The starting design is a nanobody modelled against a largely helical face of its target, Group-specific protein. Its CDR loops meet acidic and hydrophobic side chains, while its framework covers a nonpolar stretch of helix.

Target sequence: MAKIKVYQAKEENMETVKNIIDVEEQNPTAENLQSLYACVLDTEDMALPESYIEEDILIDSIEVMVNASQSKVRDLGAYDVIEVQNKGKKTQILLLADEEYEIIEG

Starting nanobody: EVKLVESGGGLVQPGGSLRLSCAASGFTSIPRLMGWYRQTPGKQRDLVADISYDEDEFYGDSVKGRFTISRDNTKNTVYLQMNSLKPEDTAVYYCAALQSEGRYTDYWGQGTQVTVSS

Numbering is sequential along each chain rather than by an antibody scheme, and residues are the binder's unless marked as the target's. CDR2 surrounds target Y52, CDR1 and CDR3 approach target D60 and E63, and framework residues Y37, L47 and W108 cover target V64, M65 and A68. All structures and effects on binding here are computed predictions, not measurements. Each variant is compared with the parent sequence, the best design up to that point.

Does the L33H+D50L+E57V variant hold on to the target more tightly?

Seemingly not; its predicted grip loosens greatly, and it cannot be placed reliably. Leucine cannot make D50's hydrogen bonds to target Y52 and S61, and histidine puts a polar ring where L33 rested against target D60 and S61. Either could matter, whereas E57 only grazed target P49.

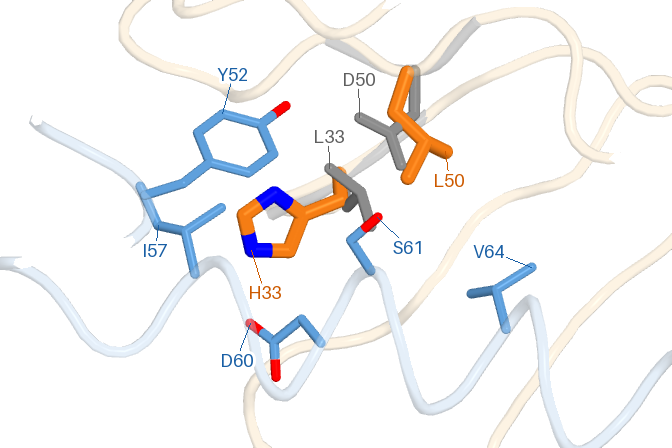
L33H and D50L laid onto the parent's pose near target Y52, D60 and S61, with old side chains gray, new ones orange and target residues blue. Each close-up shows one of several predicted models, with close polar atoms joined by dashes; some don't hold up in repeat predictions, and the text doesn't count them.

At a best estimate, does D50I+R103S+T105D strengthen, weaken or preserve binding?

It weakens binding sharply, by this estimate, leaving no dependable pose. D50's polar group and R103's salt bridge to target D56 are removed, and T105D adds negative charge near target E63. Any of these could be responsible.

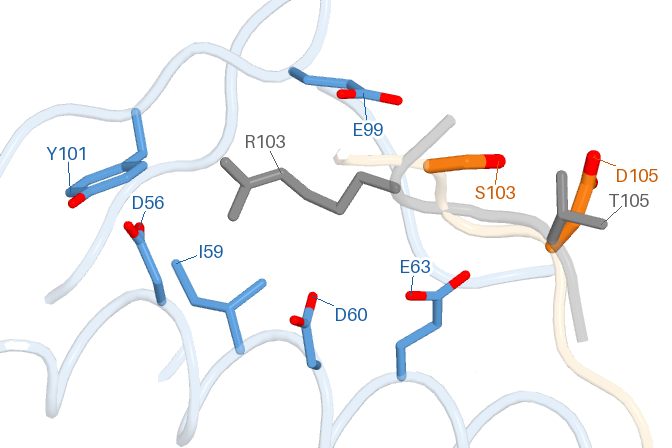
R103S and T105D near target D56, E63 and E99.

Would Y104R help or hurt the interaction?

It is predicted to help greatly, and is carried forward. Tyrosine lay against target E63, L76 and E99, with a backbone hydrogen bond to that E63. Arginine instead forms salt bridges with target D60 and E63, suggesting that this acidic patch prefers a positive charge to an aromatic ring.

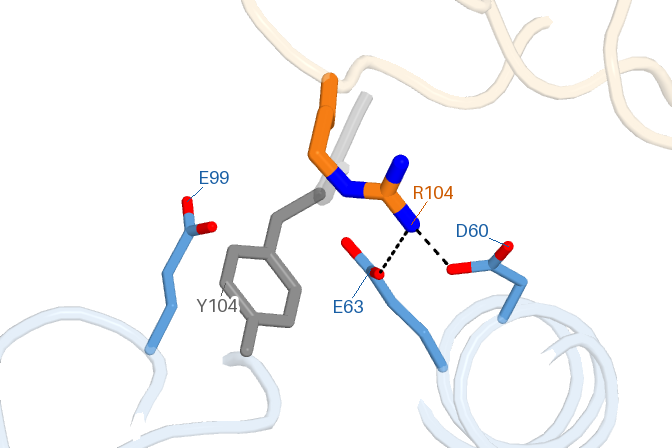
Y104R near target D60, E63 and E99, with the old binder laid onto the new pose.

Should I prioritize E57A when choosing which binders to make?

There is no particular reason to; predicted binding is about unchanged, and the parent sequence stays. Glutamate only skims target A47 and P49, and alanine is similarly peripheral, also brushing target Y52.

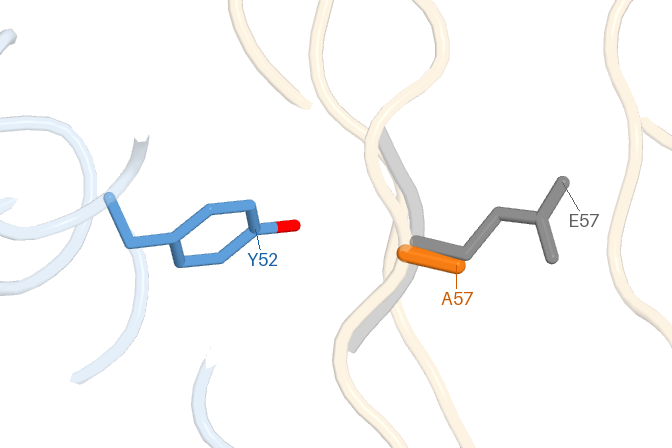
E57A beside target Y52.

Does the S52F variant bind more tightly than the parent sequence?

No; computed binding is far weaker. The small serine sits against target I57, where a rigid, bulky ring may not fit, though there is no trustworthy pose to confirm this.

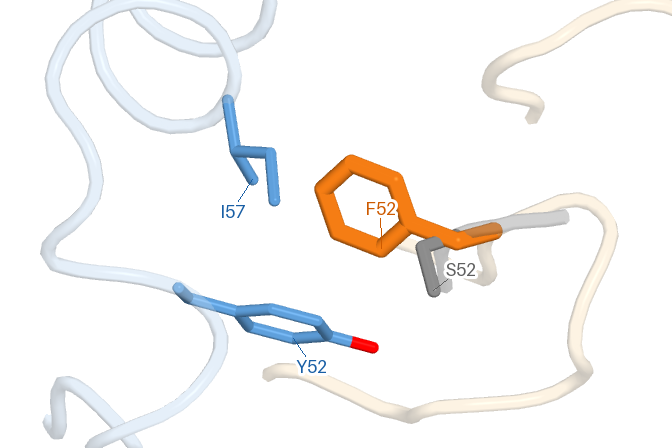
S52F beside target Y52 and I57.

Is the nanobody a worse binder after E57A+F58M+D106V?

No, it is predicted to bind better, and this becomes the parent sequence. Flexible methionine keeps phenylalanine's contacts with target M46, L48, P49 and Y52 while shedding others. Valine trades D106's hydrogen bond to target N67 for packing against target V64 as well as N67, plausibly suiting that partly nonpolar surface. E57A did little alone, but the other two mutations cannot be separated.

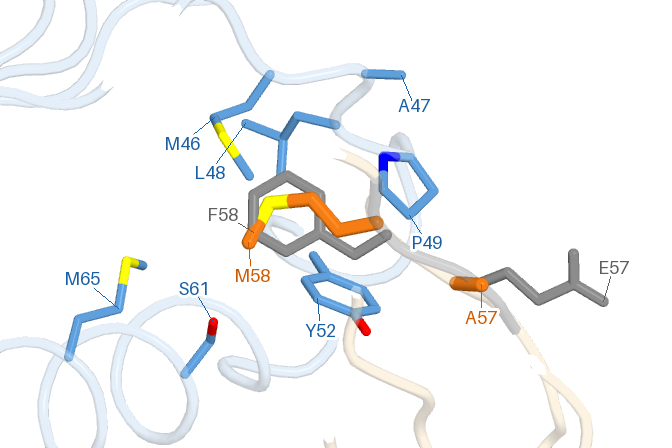
F58M and E57A near target M46, L48, P49 and Y52.

Does the S52K variant hold the target more tightly?

Seemingly not; its modelled grip stays similar, and it is not kept. Lysine retains serine's contact with target I57 and adds target Y52. Its flexible chain may bend away where phenylalanine could not.

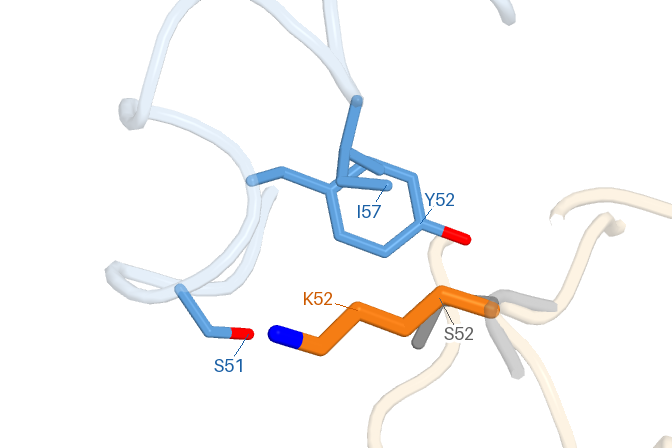
S52K near target S51, Y52 and I57.

Is R32S likely to strengthen, weaken or preserve binding?

It preserves binding, by this estimate, and the parent sequence stands. Arginine makes a salt bridge with target D60 and a hydrogen bond to the backbone of target E55, while serine scarcely reaches target D60. Those attractive-looking bonds appear dispensable.

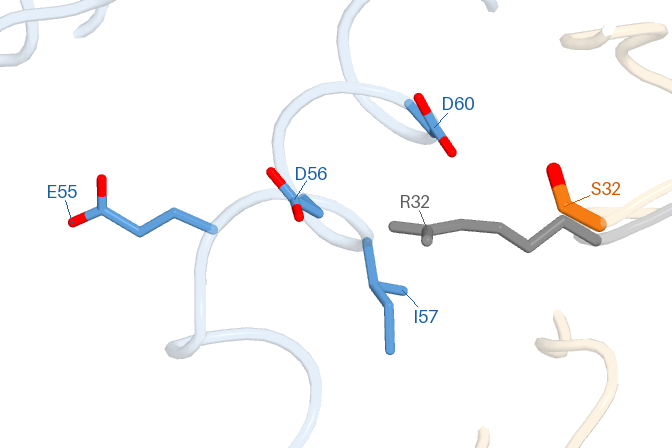
R32S near target E55 and D60.

Would L33I+D50I+Y59I help or hurt?

It is expected to hurt badly. I33 keeps leucine's contacts and adds target V64, and I59 keeps the backbone hydrogen bond to target A47. I50, however, loses the side-chain hydrogen bonds to target Y52 and S61, making it the likeliest cause, though it is not tested alone.

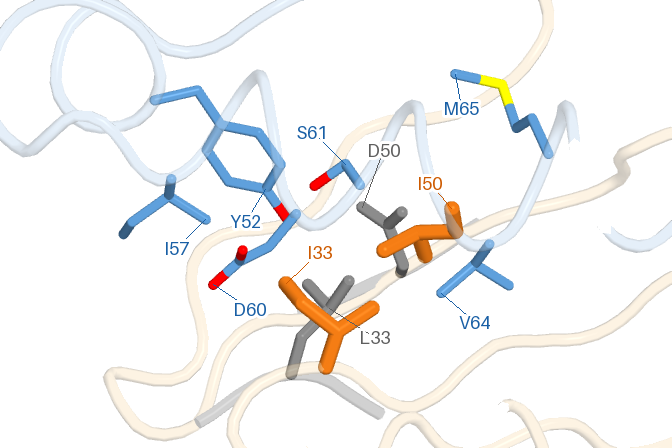
L33I and D50I near target Y52, S61 and V64.

Should R32I be a priority?

Not especially; computed binding is much the same, so R32 stays. Isoleucine gives up arginine's bonds to target E55 and D60 and only brushes the latter, again suggesting that charge is optional here.

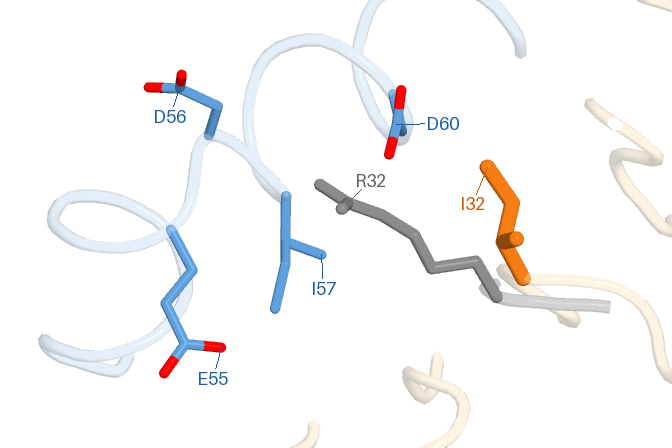
R32I near target E55, I57 and D60.

Does A57E+Y59T+L98N bind more tightly than the parent sequence?

No, predicted binding is essentially unchanged, and the variant is set aside. Leucine lay against target D60 and E63. Asparagine hydrogen-bonds to the former's backbone and the latter's side chain and touches target V64, perhaps an even trade. T59 preserves the backbone bond to target A47, and position 57 remains marginal.

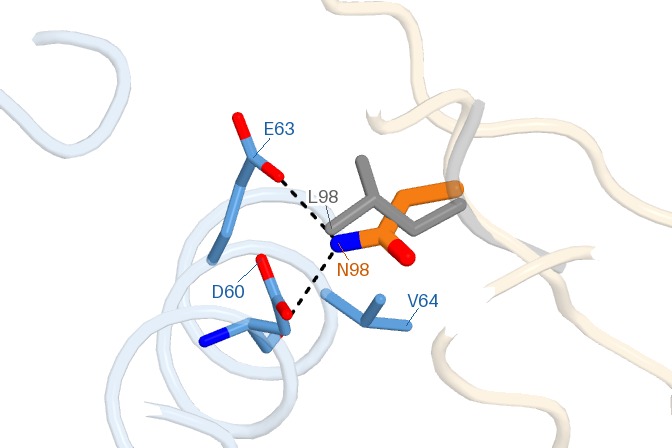
L98N near target D60, E63 and V64.

Is the nanobody a worse binder after R32K+D50I+D56Q?

Yes, it is predicted to bind far worse, with no convincing placement. Since R32 tolerates other replacements, suspicion falls on losing D50's hydrogen bonds to target Y52 and S61, or disturbing D56's to target S51.

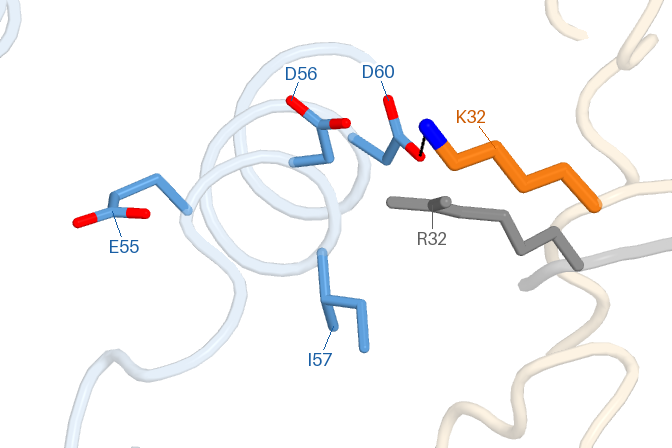
R32K near target E55 and D60.

Does R32N+D50S+V106R grip the target more tightly?

Seemingly not; its modelled grip loosens drastically and its pose becomes uncertain. Serine is polar but may be too short to replace D50 between target Y52 and S61. Arginine also brings bulk and charge where V106 met target V64 and N67, so the cause remains open.

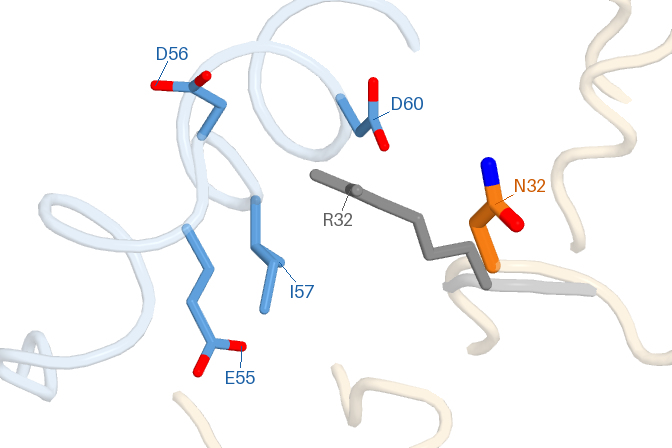
R32N laid onto the parent's pose near target E55 and D60.

At a best estimate, what does M58W do to binding?

It weakens binding, by this estimate. Tryptophan keeps methionine's partners and also reaches target I4, L58, S61 and M65. Yet L47 loses contact with target M46 and M65, and Y59 loses its backbone bond to target A47. The large ring may gain its contacts at its neighbors' expense.

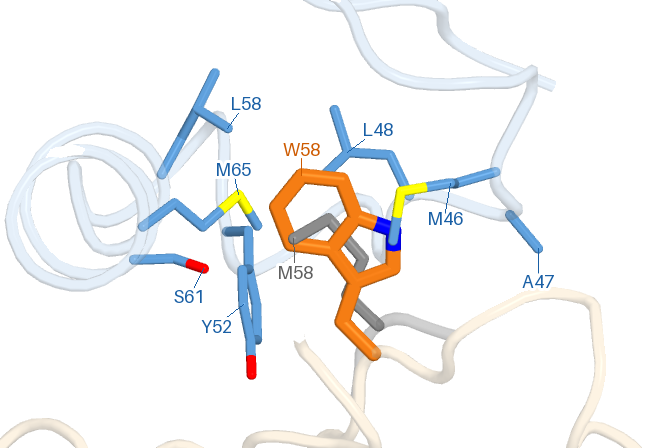
M58W among target M46, Y52, L58 and M65.

Would M58H help or hurt the interaction?

It would hurt severely, the prediction suggests. Histidine still meets target M46, L48 and Y52 but leaves target P49, and backbone bonds from Y59 and D61 to target A47, E44 and D45 disappear. A polar ring probably suits this hydrophobic pocket poorly.

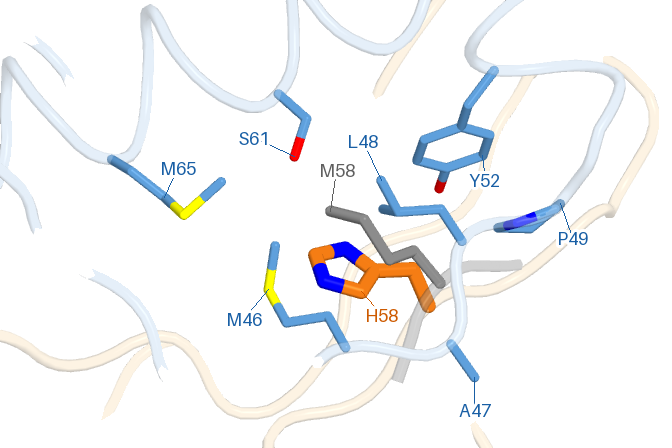
M58H among target M46, L48, P49 and Y52.

Should I prioritize D54K?

There is no clear reason to; expected binding hardly moves, and D54 is retained. Lysine turns a like-charge encounter with target E55 into a salt bridge. The contacts do not explain why this brings no gain.

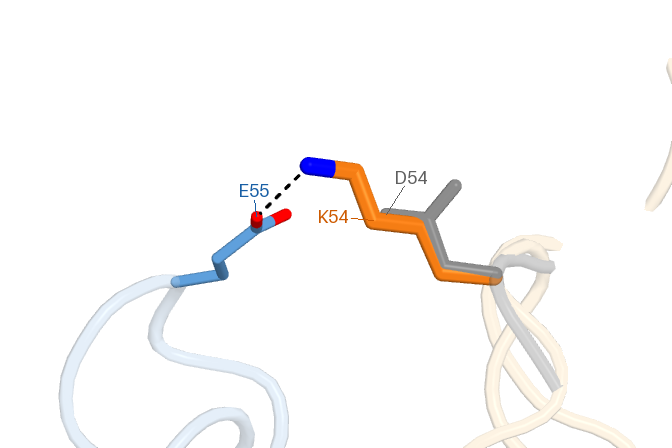
D54K beside target E55.

Does M34I+S52A+D54N bind more tightly than the parent sequence?

No, modelled binding is essentially unchanged, and none of these is kept. Small alanine fits against target I57 and Y52, and asparagine removes the negative charge near target E55 while hydrogen-bonding to target S51. Position 34 makes no consistent target contact either way.

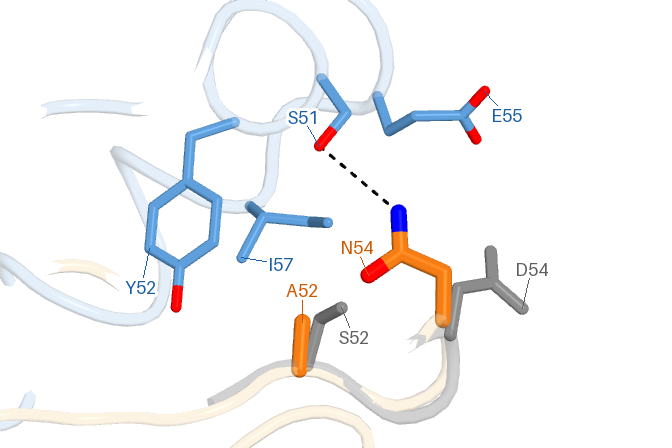
S52A and D54N near target S51, Y52, E55 and I57.

Is the nanobody a worse binder after T28P?

No, it is predicted to bind about the same, and T28 stays. Neither threonine nor proline engages the target steadily from this part of CDR1.

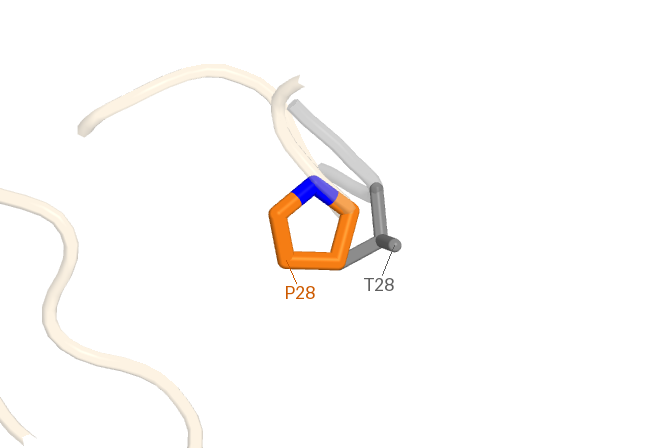
T28P, with no target residue close enough to be drawn.

Does L33F+D54S+R104M hold on more tightly?

Seemingly not; its computed grip loosens. Phenylalanine adds contacts with target Y52 and I57, and serine only grazes target E55 and I57. Methionine forfeits R104's salt bridges to target D60 and E63, the most plausible cause given the Y104R result, though the other mutations may contribute.

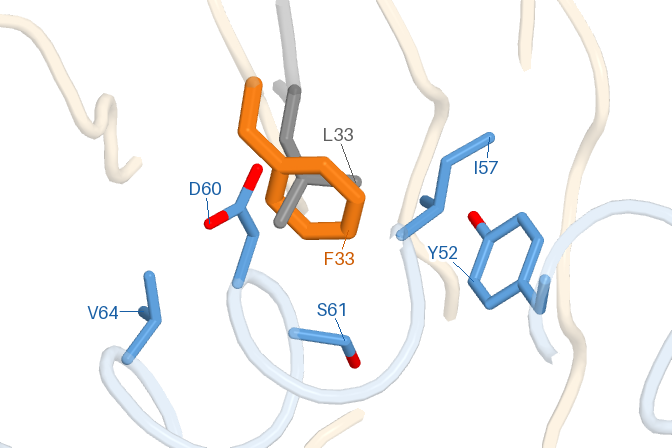
L33F near target Y52, I57, D60 and S61.

The best design overall carries E57A+F58M+Y104R+D106V. It is predicted to bind far better than the start, with a confidently modelled interface.

Final sequence: EVKLVESGGGLVQPGGSLRLSCAASGFTSIPRLMGWYRQTPGKQRDLVADISYDEDAMYGDSVKGRFTISRDNTKNTVYLQMNSLKPEDTAVYYCAALQSEGRRTVYWGQGTQVTVSS

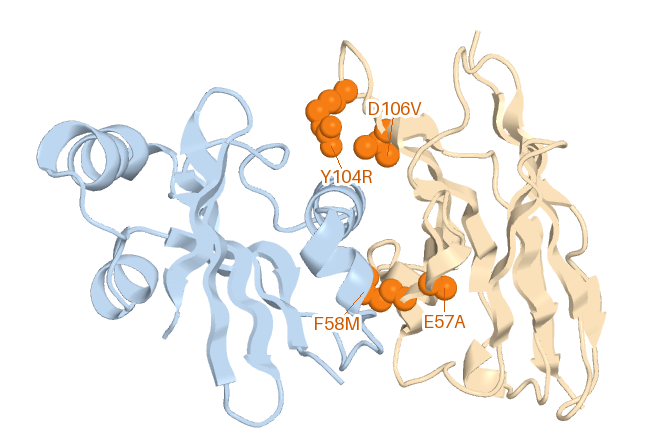
The whole final complex, with the target pale blue, the binder pale orange and the side chains that differ from the start as orange spheres.

For this target, the predictions most clearly favor arginine at 104, where it reaches target D60 and E63. Charge matters much less at 32 and 54. They also favor keeping aspartate at 50 to hydrogen-bond with target Y52 and S61: every variant replacing it fares far worse, although each carries other mutations too.

The favored design puts a flexible hydrophobic side chain at 58, against target M46, L48, P49 and Y52, and a small nonpolar one at 106, beside target V64, though these are only shown to help together. Y37, L47 and W108 cover the target's nonpolar helix face but are untested, while 28 and 57 tolerate the changes tried. The predictions argue against tryptophan or histidine at 58, a bulky ring at 52, and giving up either D50 or the positive charge at 104.